# Mutating a minibinder against a polyketide cyclase

The target is a polyketide cyclase from Eubacteriales.

Target sequence: MKKFEAQVSLMTGKSDKEIWDIWTDIANWTKWDDSTKVEIDGAFQVGSTIRCHTEGDDEPRCMTIVSVKENEEFTDQTVLPFGKITTSHIIKSFEGNIQVTHKIVAEMNDDMAAMFGTEIFPHIQSGIFEALNRLINL

Starting binder: MKNSFEFKSEDFTLYFEDEEELLKFLSPLILFYSYMFGDIEEVKELEKFYESVKENPEGVDHESFIKLLSRVRRKIGKRLSH

The predicted pose of the binder on its target:
């Protein structure tokens, strides 16, 4: 099993509650994320599945929420036969300044890792910056 | 005997020593994209290219694969960026 990590942290003038409201407003993720439609099957809570549709896909990407701390963080996972992808979303406050972090940890089996590291992961790194930058400028 | 493969664009250069190494790259790529997107056109094109490498490694369409891979690379960043 091989591990790939990327994160972006940006400062914002928005409050922790404002960021939390943006994250939990699933249908409006399309304003900062490149998905064409985003849905959730239930409340924003551990165990719920988020479904992200992209232009031209046949199936949505399904992610399960595995951790929620209101106004602080949430984490989701995509479990795959050949690995898993865990995405963490974290708010930290430093004397009234808000830092927002999006972090991706991908774990891939050895047969997948070489291709994933050269063809997939570099695009994930640039994508998380672009999405978070759009989010904090909503 | 042995066919090496080079696929070069502005954004990437890929080299495979022989068809076995190319197929070893294509198989996990197809699996990943099939699972992440379903049976989309790009997956079907990758499967067709995989078979063409097996059947006629000397006659593979380099330009078509370069264009296909460019599309595939751009697509995944959008799906995994949150």
């Amino acid at each position: 099993m091989k591990k790939f990590e990327a994160q972006v942290s940006l400062m914002t003038g928005k409050s922790d509650k404002e960021i939390w409201d943006i994250w939990t407003d699933i249908a409006n993720w399309t304003k900062w994320d490149d998905s064409t439609k985003v849905e959730i099957d239930g409340a924003f809570q551990v165990g719920s599945t988020i479904r992200c549709h992209t232009e031209g896909d046949d199936e949505p990407r399904c992610m399960t929420i595995v951790s929620v701390k209101e106004n602080e963080e949430f984490t989701d996972q995509t479990v795959l036969p050949f690995g898993k992808i865990t995405t963490s979303h974290i708010i930290k406050s430093f004397e009234g300044n808000i830092q927002v972090t999006h972090k991706i940890v991908a774990e891939m089996n050895d047969d997948m890792a070489a291709m994933f590291g050269t063809e997939i992961f570099p695009h994930i790194q640039s994508g998380i910056f672009e999405a978070l930058n759009r989010l904090i400028n909503l | 005997m042995k066919n090496s493969f080079e696929f070069k664009s502005e954004d990437f250069t890929l080299y495979f020593e022989d068809e076995e190494e190319l197929l070893k790259f294509l198989s996990p790529l197809i699996l990943f994209y099939s699972y992440m997107f379903g049976d989309i056109e790009e997956v079907k094109e990758l499967e067709k290219f995989y078979e063409s490498v097996k059947e006629n490694p000397e006659g593979v369409d380099h330009e078509s694969f370069i264009k296909l891979l460019s599309r595939v690379r751009r697509k995944i960043g959008k799906r995994l960026s949150h």

All structures and changes in binding here come from computation, not experiment.

## Round 1

The binder receives Ile40Leu, Ile76Val and Lys78Phe. Ile40 lies against target Asp57 and Asp58, Ile76 against Ile120, and Lys78 against Asp34.

Predicted affinity falls, so the starting design remains the running best. Leu40 loses target Asp58, while Val76 and Phe78 keep their partners. An aromatic ring may suit the acidic Asp34 less well than lysine does.

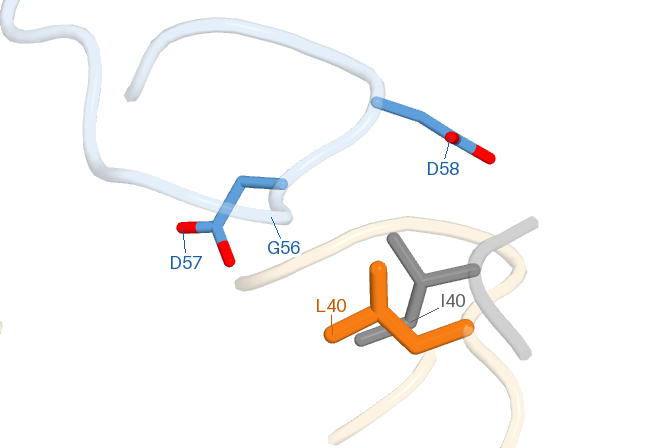
Ile40Leu near target Gly56, Asp57 and Asp58, with the old side chain gray, the new one orange and target residues blue. Each close-up shows one of several predicted models, with close polar atoms joined by dashes; a bond that most other predictions lack is treated as absent in the text.

## Round 2

Ile40Gln is paired with Leu80Ile. Binder Ile40 touches the target's Asp57–Asp58 loop, and binder Leu80, in helix 3, touches Arg61, Ile85 and Ile124.

The pair is predicted to diminish binding and is dropped. Gln40 only grazes target Asp58, and Ile80 trades Arg61 for Ile104. Weaker loop contact or isoleucine's different branching could be responsible.

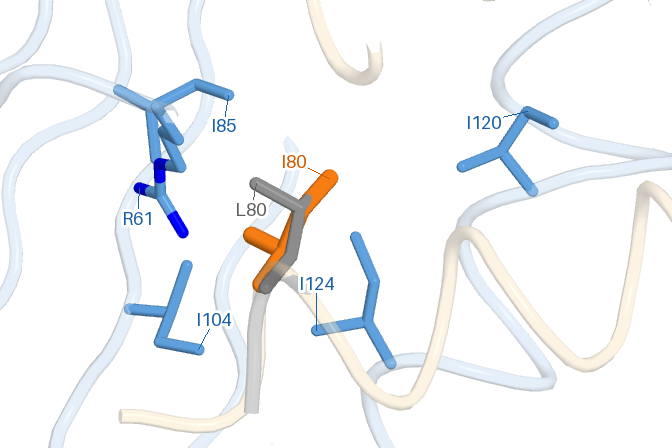
Leu80Ile among target Arg61, Ile85, Ile104 and Ile124.

## Round 3

Pro28Leu and Tyr35Lys alter binder helix 1, where Pro28 meets target Met112 and Met115, and Tyr35 meets Pro81 and Phe82.

Predicted affinity rises, making this the running best. Leu28 keeps both methionines and adds target Asp111, while Lys35 retains the tyrosine's partners. Leucine probably steadies the helix by restoring a backbone hydrogen-bond donor, though neither mutation is tested alone.

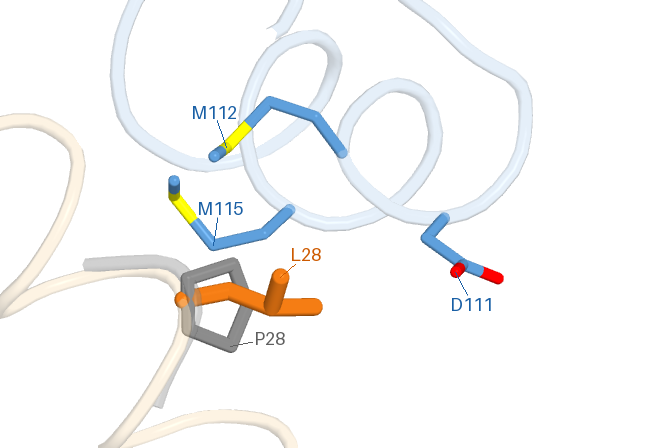
Pro28Leu beside target Asp111, Met112 and Met115.

## Round 4

Next come Lys35Glu, Phe37Lys and Asp39Asn. Binder Lys35 rests on target Pro81 and Phe82, Phe37 makes backbone hydrogen bonds with Asp58 and Glu59, and Asp39's backbone bonds to Asp58.

Predicted affinity is essentially unchanged, and the running best stays. Glu35 keeps the same neighbors, Lys37 lies along target Glu59, Pro60 and Arg61, and Asn39 bonds to the Glu55 backbone. The loop contacts seem rearranged without net gain.

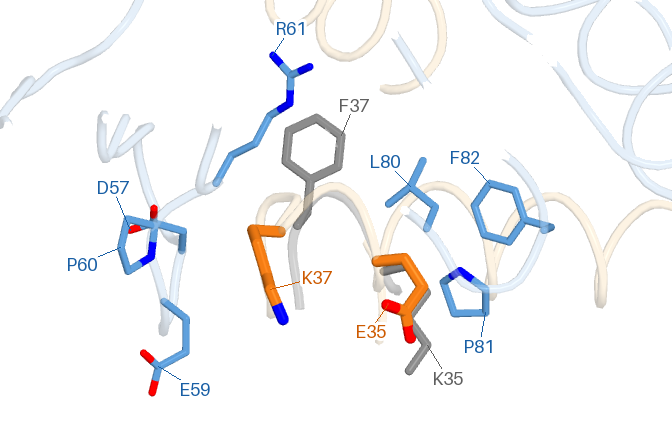
Phe37Lys and Lys35Glu with target Glu59, Pro60, Arg61, Pro81 and Phe82.

## Round 5

This round combines Asp39Asn, Ile40Lys and Leu80Ile. Binder Asp39 and Ile40 contact the target's Asp57–Asp58 loop, and Leu80 contacts Arg61, Ile85 and Ile124.

Predicted affinity falls sharply, and the set is discarded. Asn39 bonds to target Asp57 and Lys40 forms a salt bridge with Asp58, but Ile80 keeps only Ile124. Lost nonpolar packing may outweigh the polar gains.

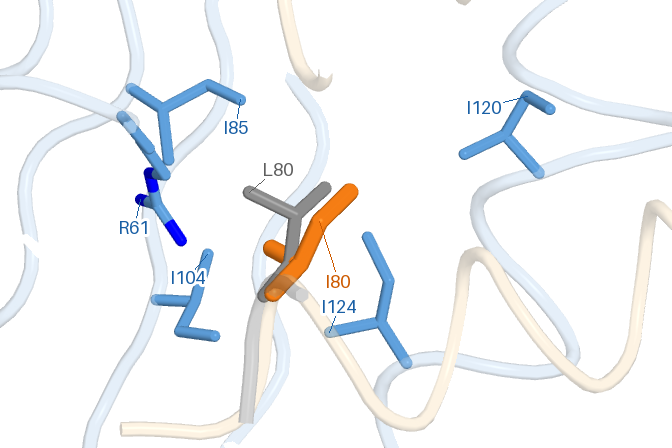
Leu80Ile with target Arg61, Ile85 and Ile124.

## Round 6

Phe25Met and Leu28Phe move an aromatic ring along binder helix 1. Phe25 covers target Met115 and Glu119, and Leu28 covers Asp111, Met112 and Met115.

These mutations are predicted to diminish binding and are not kept. Met25 loses target Met115, and Phe28 gives up Asp111 for Phe116 and Ile120. The bulkier residue may crowd binder Phe32, which loses target Met112.

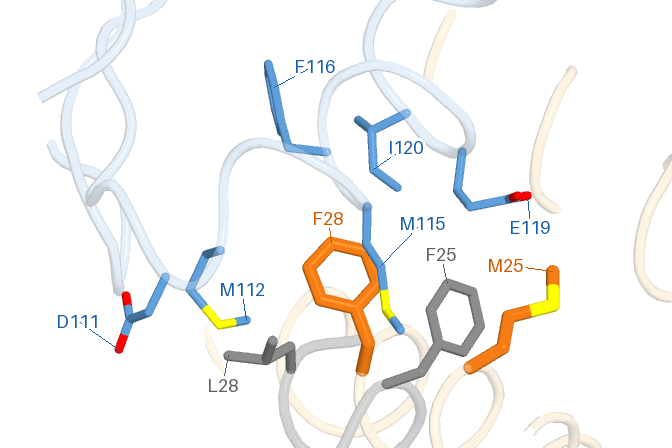
Leu28Phe and Phe25Met against target Met112, Met115, Phe116, Glu119 and Ile120.

## Round 7

The mutations are Asp39Glu and Leu80Met. Binder Asp39 bonds through its backbone to target Asp58, while Leu80 sits against Arg61, Ile85 and Ile124.

Predicted affinity holds level, as does the running best. Glu39 scarcely reaches target Asp58, and Met80 keeps both isoleucines. Flexible methionine appears to be an adequate substitute on this nonpolar patch.

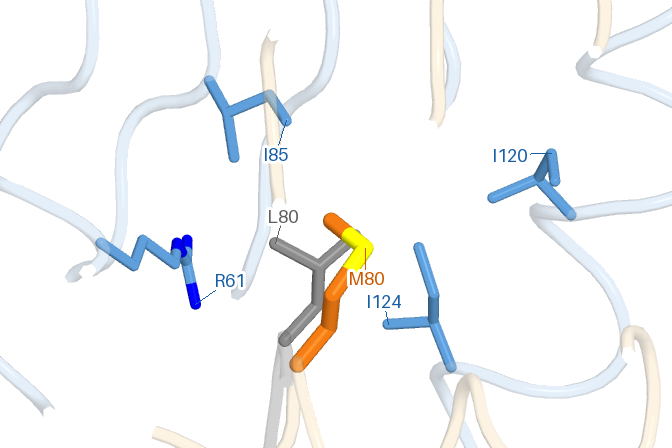
Leu80Met near target Arg61, Ile85 and Ile124.

## Round 8

Leu14Phe, Lys75His and Ser81Asp go in together. Binder Leu14, on a strand, touches target Glu119, and Lys75 bonds to the Glu55 backbone. Ser81 bonds to Asp33 and touches Gly127.

A large fall in predicted affinity rules them out. Phe14 keeps target Glu119, but His75 has no stable partner. Asp81 gains a salt bridge to target Arg134 yet sits close to Asp33 and Asp34, where repulsion is a likely cost.

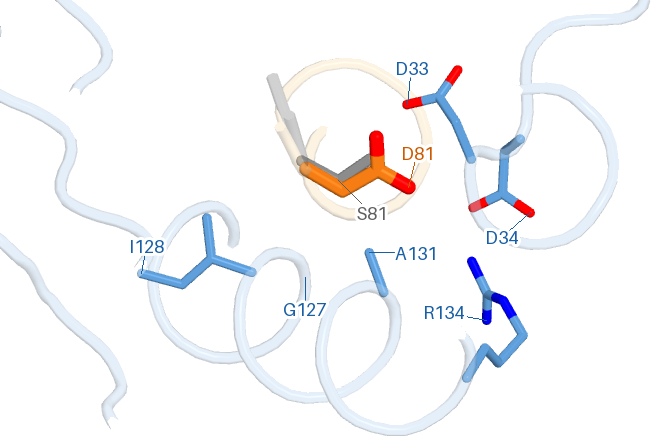
Ser81Asp amid target Asp33, Asp34, Gly127 and Arg134.

## Round 9

Phe32Leu accompanies Arg79Gln. Binder Phe32 nestles among target Phe82, Met112, Met115, Phe116 and Ile120. Arg79 forms a salt bridge with Asp57 and hydrogen bonds with Cys52, Thr54, Glu59 and Arg61.

The pair is predicted to diminish binding greatly and is rejected. Leu32 misses target Phe116, and Gln79 keeps only Thr54 and Arg61. A less well filled hydrophobic pocket and a missing positive charge beside the acidic loop are both plausible causes.

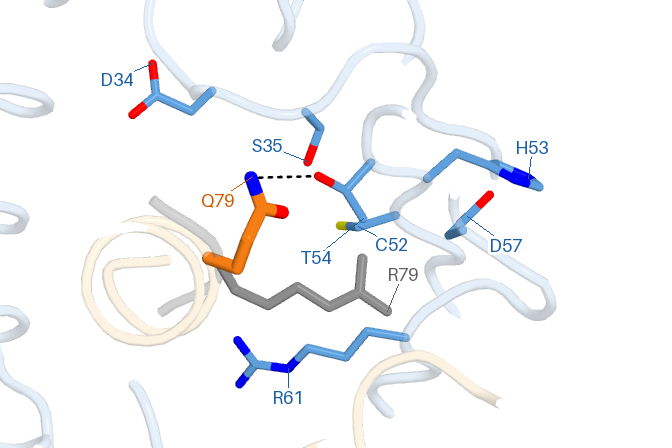
Arg79Gln with target Cys52, Thr54, Asp57 and Arg61.

## Round 10

Leu31Met and Phe32Tyr change adjacent binder residues. Both originals touch target Phe82 and Met112, and Phe32 also reaches Met115, Phe116 and Ile120.

Predicted affinity falls steeply, so neither is kept. The complex is modelled too uncertainly to assign new contacts. Burying tyrosine's hydroxyl among nonpolar residues could be costly, but that is conjecture.

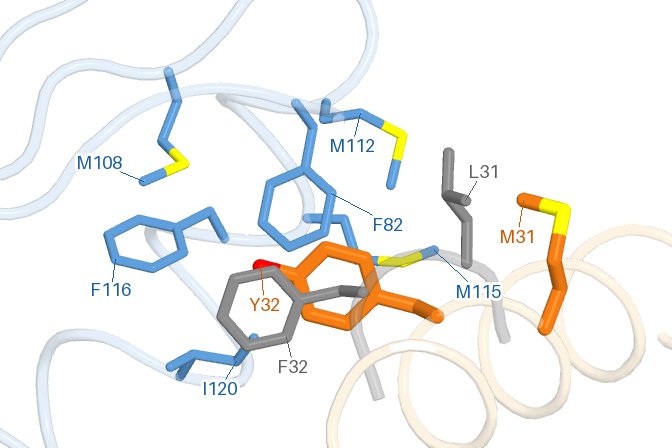
Phe32Tyr and Leu31Met by target Phe82, Met112, Met115, Phe116 and Ile120.

## Round 11

The binder takes Phe25Leu, Phe32Ala and Arg79Phe. Phe25 touches target Met115 and Glu119, Phe32 fills the pocket between Phe82 and Phe116, and Arg79 engages Thr54, Asp57 and nearby residues.

Again predicted affinity falls a long way, and the running best stands. No reliable binding arrangement emerges. Alanine would presumably leave the pocket empty, and Phe79 has neither charge nor side-chain hydrogen bonds to offer.

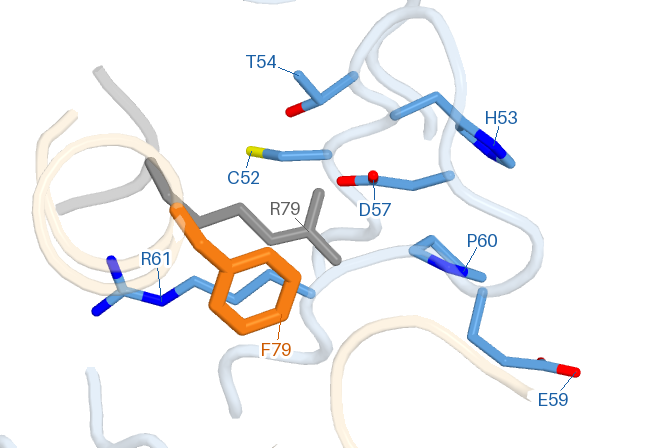
Arg79Phe near target Cys52, Thr54, Asp57, Glu59 and Arg61.

## Round 12

Lys35Glu and Phe37Lys return, now with Arg79Lys. Binder Lys35 touches target Pro81 and Phe82, Phe37's backbone bonds to Asp58 and Glu59, and Arg79 reaches Cys52, Thr54, Asp57, Glu59 and Arg61.

The combination is predicted to boost binding and becomes the running best. Glu35 keeps its partners, Lys37 forms a salt bridge with target Glu59, and binder Lys24 gains one with Asp111.

Lys79 holds only target Thr54 and Arg61, just as Gln79 did, so its contacts do not explain the gain. Retaining positive charge may matter. Round 4 also carried Asp39Asn, so that comparison does not isolate Arg79Lys.

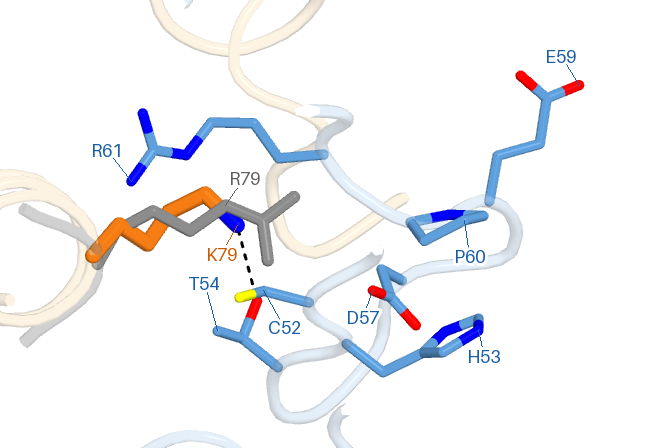
Arg79Lys with target Cys52, Thr54, Asp57, Glu59 and Arg61.

## Round 13

Ile40Tyr, Lys78Thr and Ser81Thr follow. Binder Ile40 bonds to the target's Gly56 backbone and touches Asp58, Lys78 forms a salt bridge with Asp34, and Ser81 touches Gly127.

There is no clear change in predicted affinity, so the running best is retained. Tyr40's backbone bonds to target Asp58. Thr78 still touches Asp34 without the salt bridge, a loss perhaps offset by Thr81's hydrogen bond to Asp33.

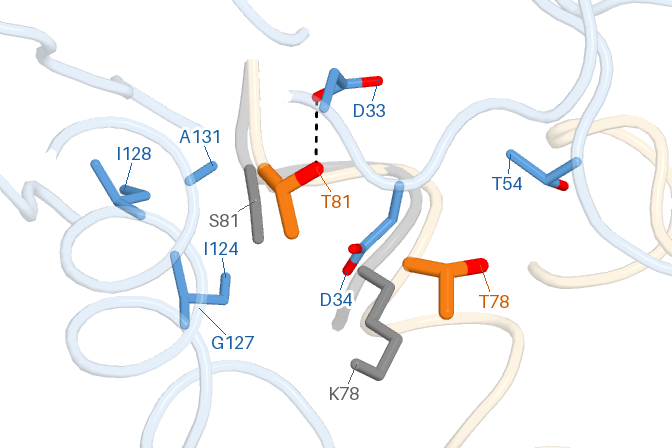
Ser81Thr and Lys78Thr beside target Asp33, Asp34 and Gly127.

## Round 14

Ile40Lys and Leu80Ile are tried on the new background. Binder Ile40 contacts target Gly56 and Asp58, while Leu80 contacts Ile85, Ile104 and Ile124.

Predicted affinity falls, and both are dropped. Lys40 forms salt bridges with target Asp58 and Glu59, but Ile80 loses Ile104, and binder His82 loses its bonds to Asp33 and His89. Isoleucine may shift the binder's tail, although it is never tested without a change at position 40.

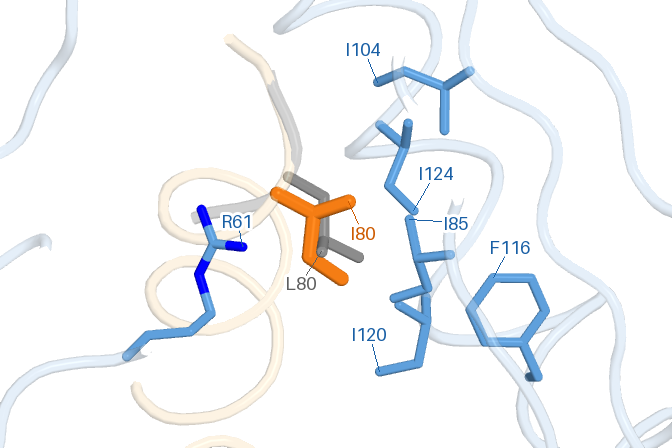
Leu80Ile among target Ile85, Ile104 and Ile124.

## Round 15

Here the mutations are Phe25Ser, Lys75Ile and Lys79Asn. Binder Phe25 lies on target Met115 and Glu119, Lys75 brushes Glu55, and Lys79 bonds to Thr54 and, through its backbone, Arg61.

They are predicted to diminish binding severely and are not carried forward. Ser25 hardly meets target Met115, Ile75 finds no lasting contact, and Asn79 loses the Thr54 hydrogen bond. Lost packing and reduced positive charge probably both contribute.

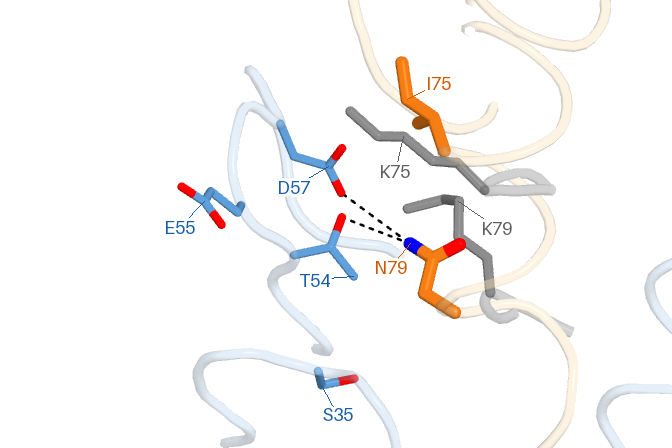
Lys79Asn and Lys75Ile near target Thr54, Glu55 and Asp57.

## Round 16

Phe25Glu joins Glu35Met and Lys37Phe. Binder Phe25 touches target Met115 and Glu119, Glu35 touches Pro81 and Phe82, and Lys37 forms a salt bridge with Glu59.

Predicted affinity falls substantially, leaving the running best in place. Met35 keeps the same partners, Phe37 gives up the salt bridge, and Glu25 sits near the like charge of target Glu119. That repulsion may also disturb helix 1, which loses contacts with target Asp111 and Met112.

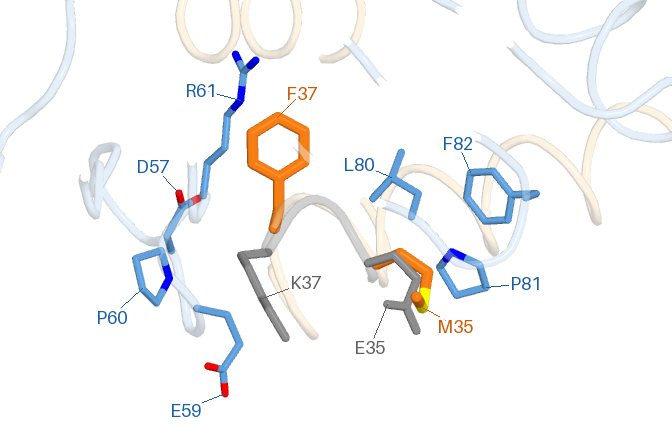
Lys37Phe and Glu35Met with target Asp57, Glu59, Pro81 and Phe82.

## What this target wants from a binder

The overall best is the round 12 design, with far higher predicted affinity than the start. It differs by Pro28Leu, Tyr35Glu, Phe37Lys and Arg79Lys.

Final binder: MKNSFEFKSEDFTLYFEDEEELLKFLSLLILFYSEMKGDIEEVKELEKFYESVKENPEGVDHESFIKLLSRVRRKIGKKLSH

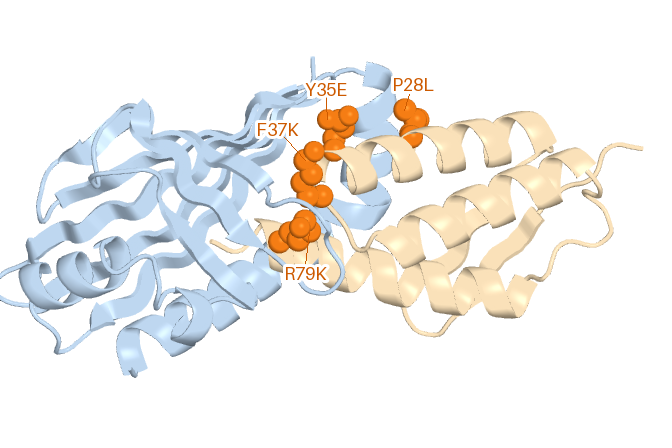
The whole final complex, with the target pale blue, the binder pale orange and side chains that differ from the start as orange spheres.

The predictions favor a hydrophobic face on binder helix 1, with Phe25, Leu28, Leu31 and Phe32 covering target Phe82, Met112, Met115 and Phe116. Every design that replaces either phenylalanine fares worse, though always with other mutations present. Binder position 35 is more permissive, keeping its contacts with varied side chains.

Near the target's acidic Glu55–Glu59 loop, they favor lysine at binder position 37 and a positive residue at 79. Added salt bridges alone are not enough, as Lys40 suggests.

At the binder's tail, they favor leucine or methionine at 80 against target Ile85 and Ile124, and serine or threonine at 81. His82 contacts target Trp29, Trp32, Asp33 and His89 but is never varied.

The changes to avoid, going by these predictions, are isoleucine at binder position 80, an uncharged residue at 79, and acidic residues at 25 or 81, where they face the target's own carboxylates.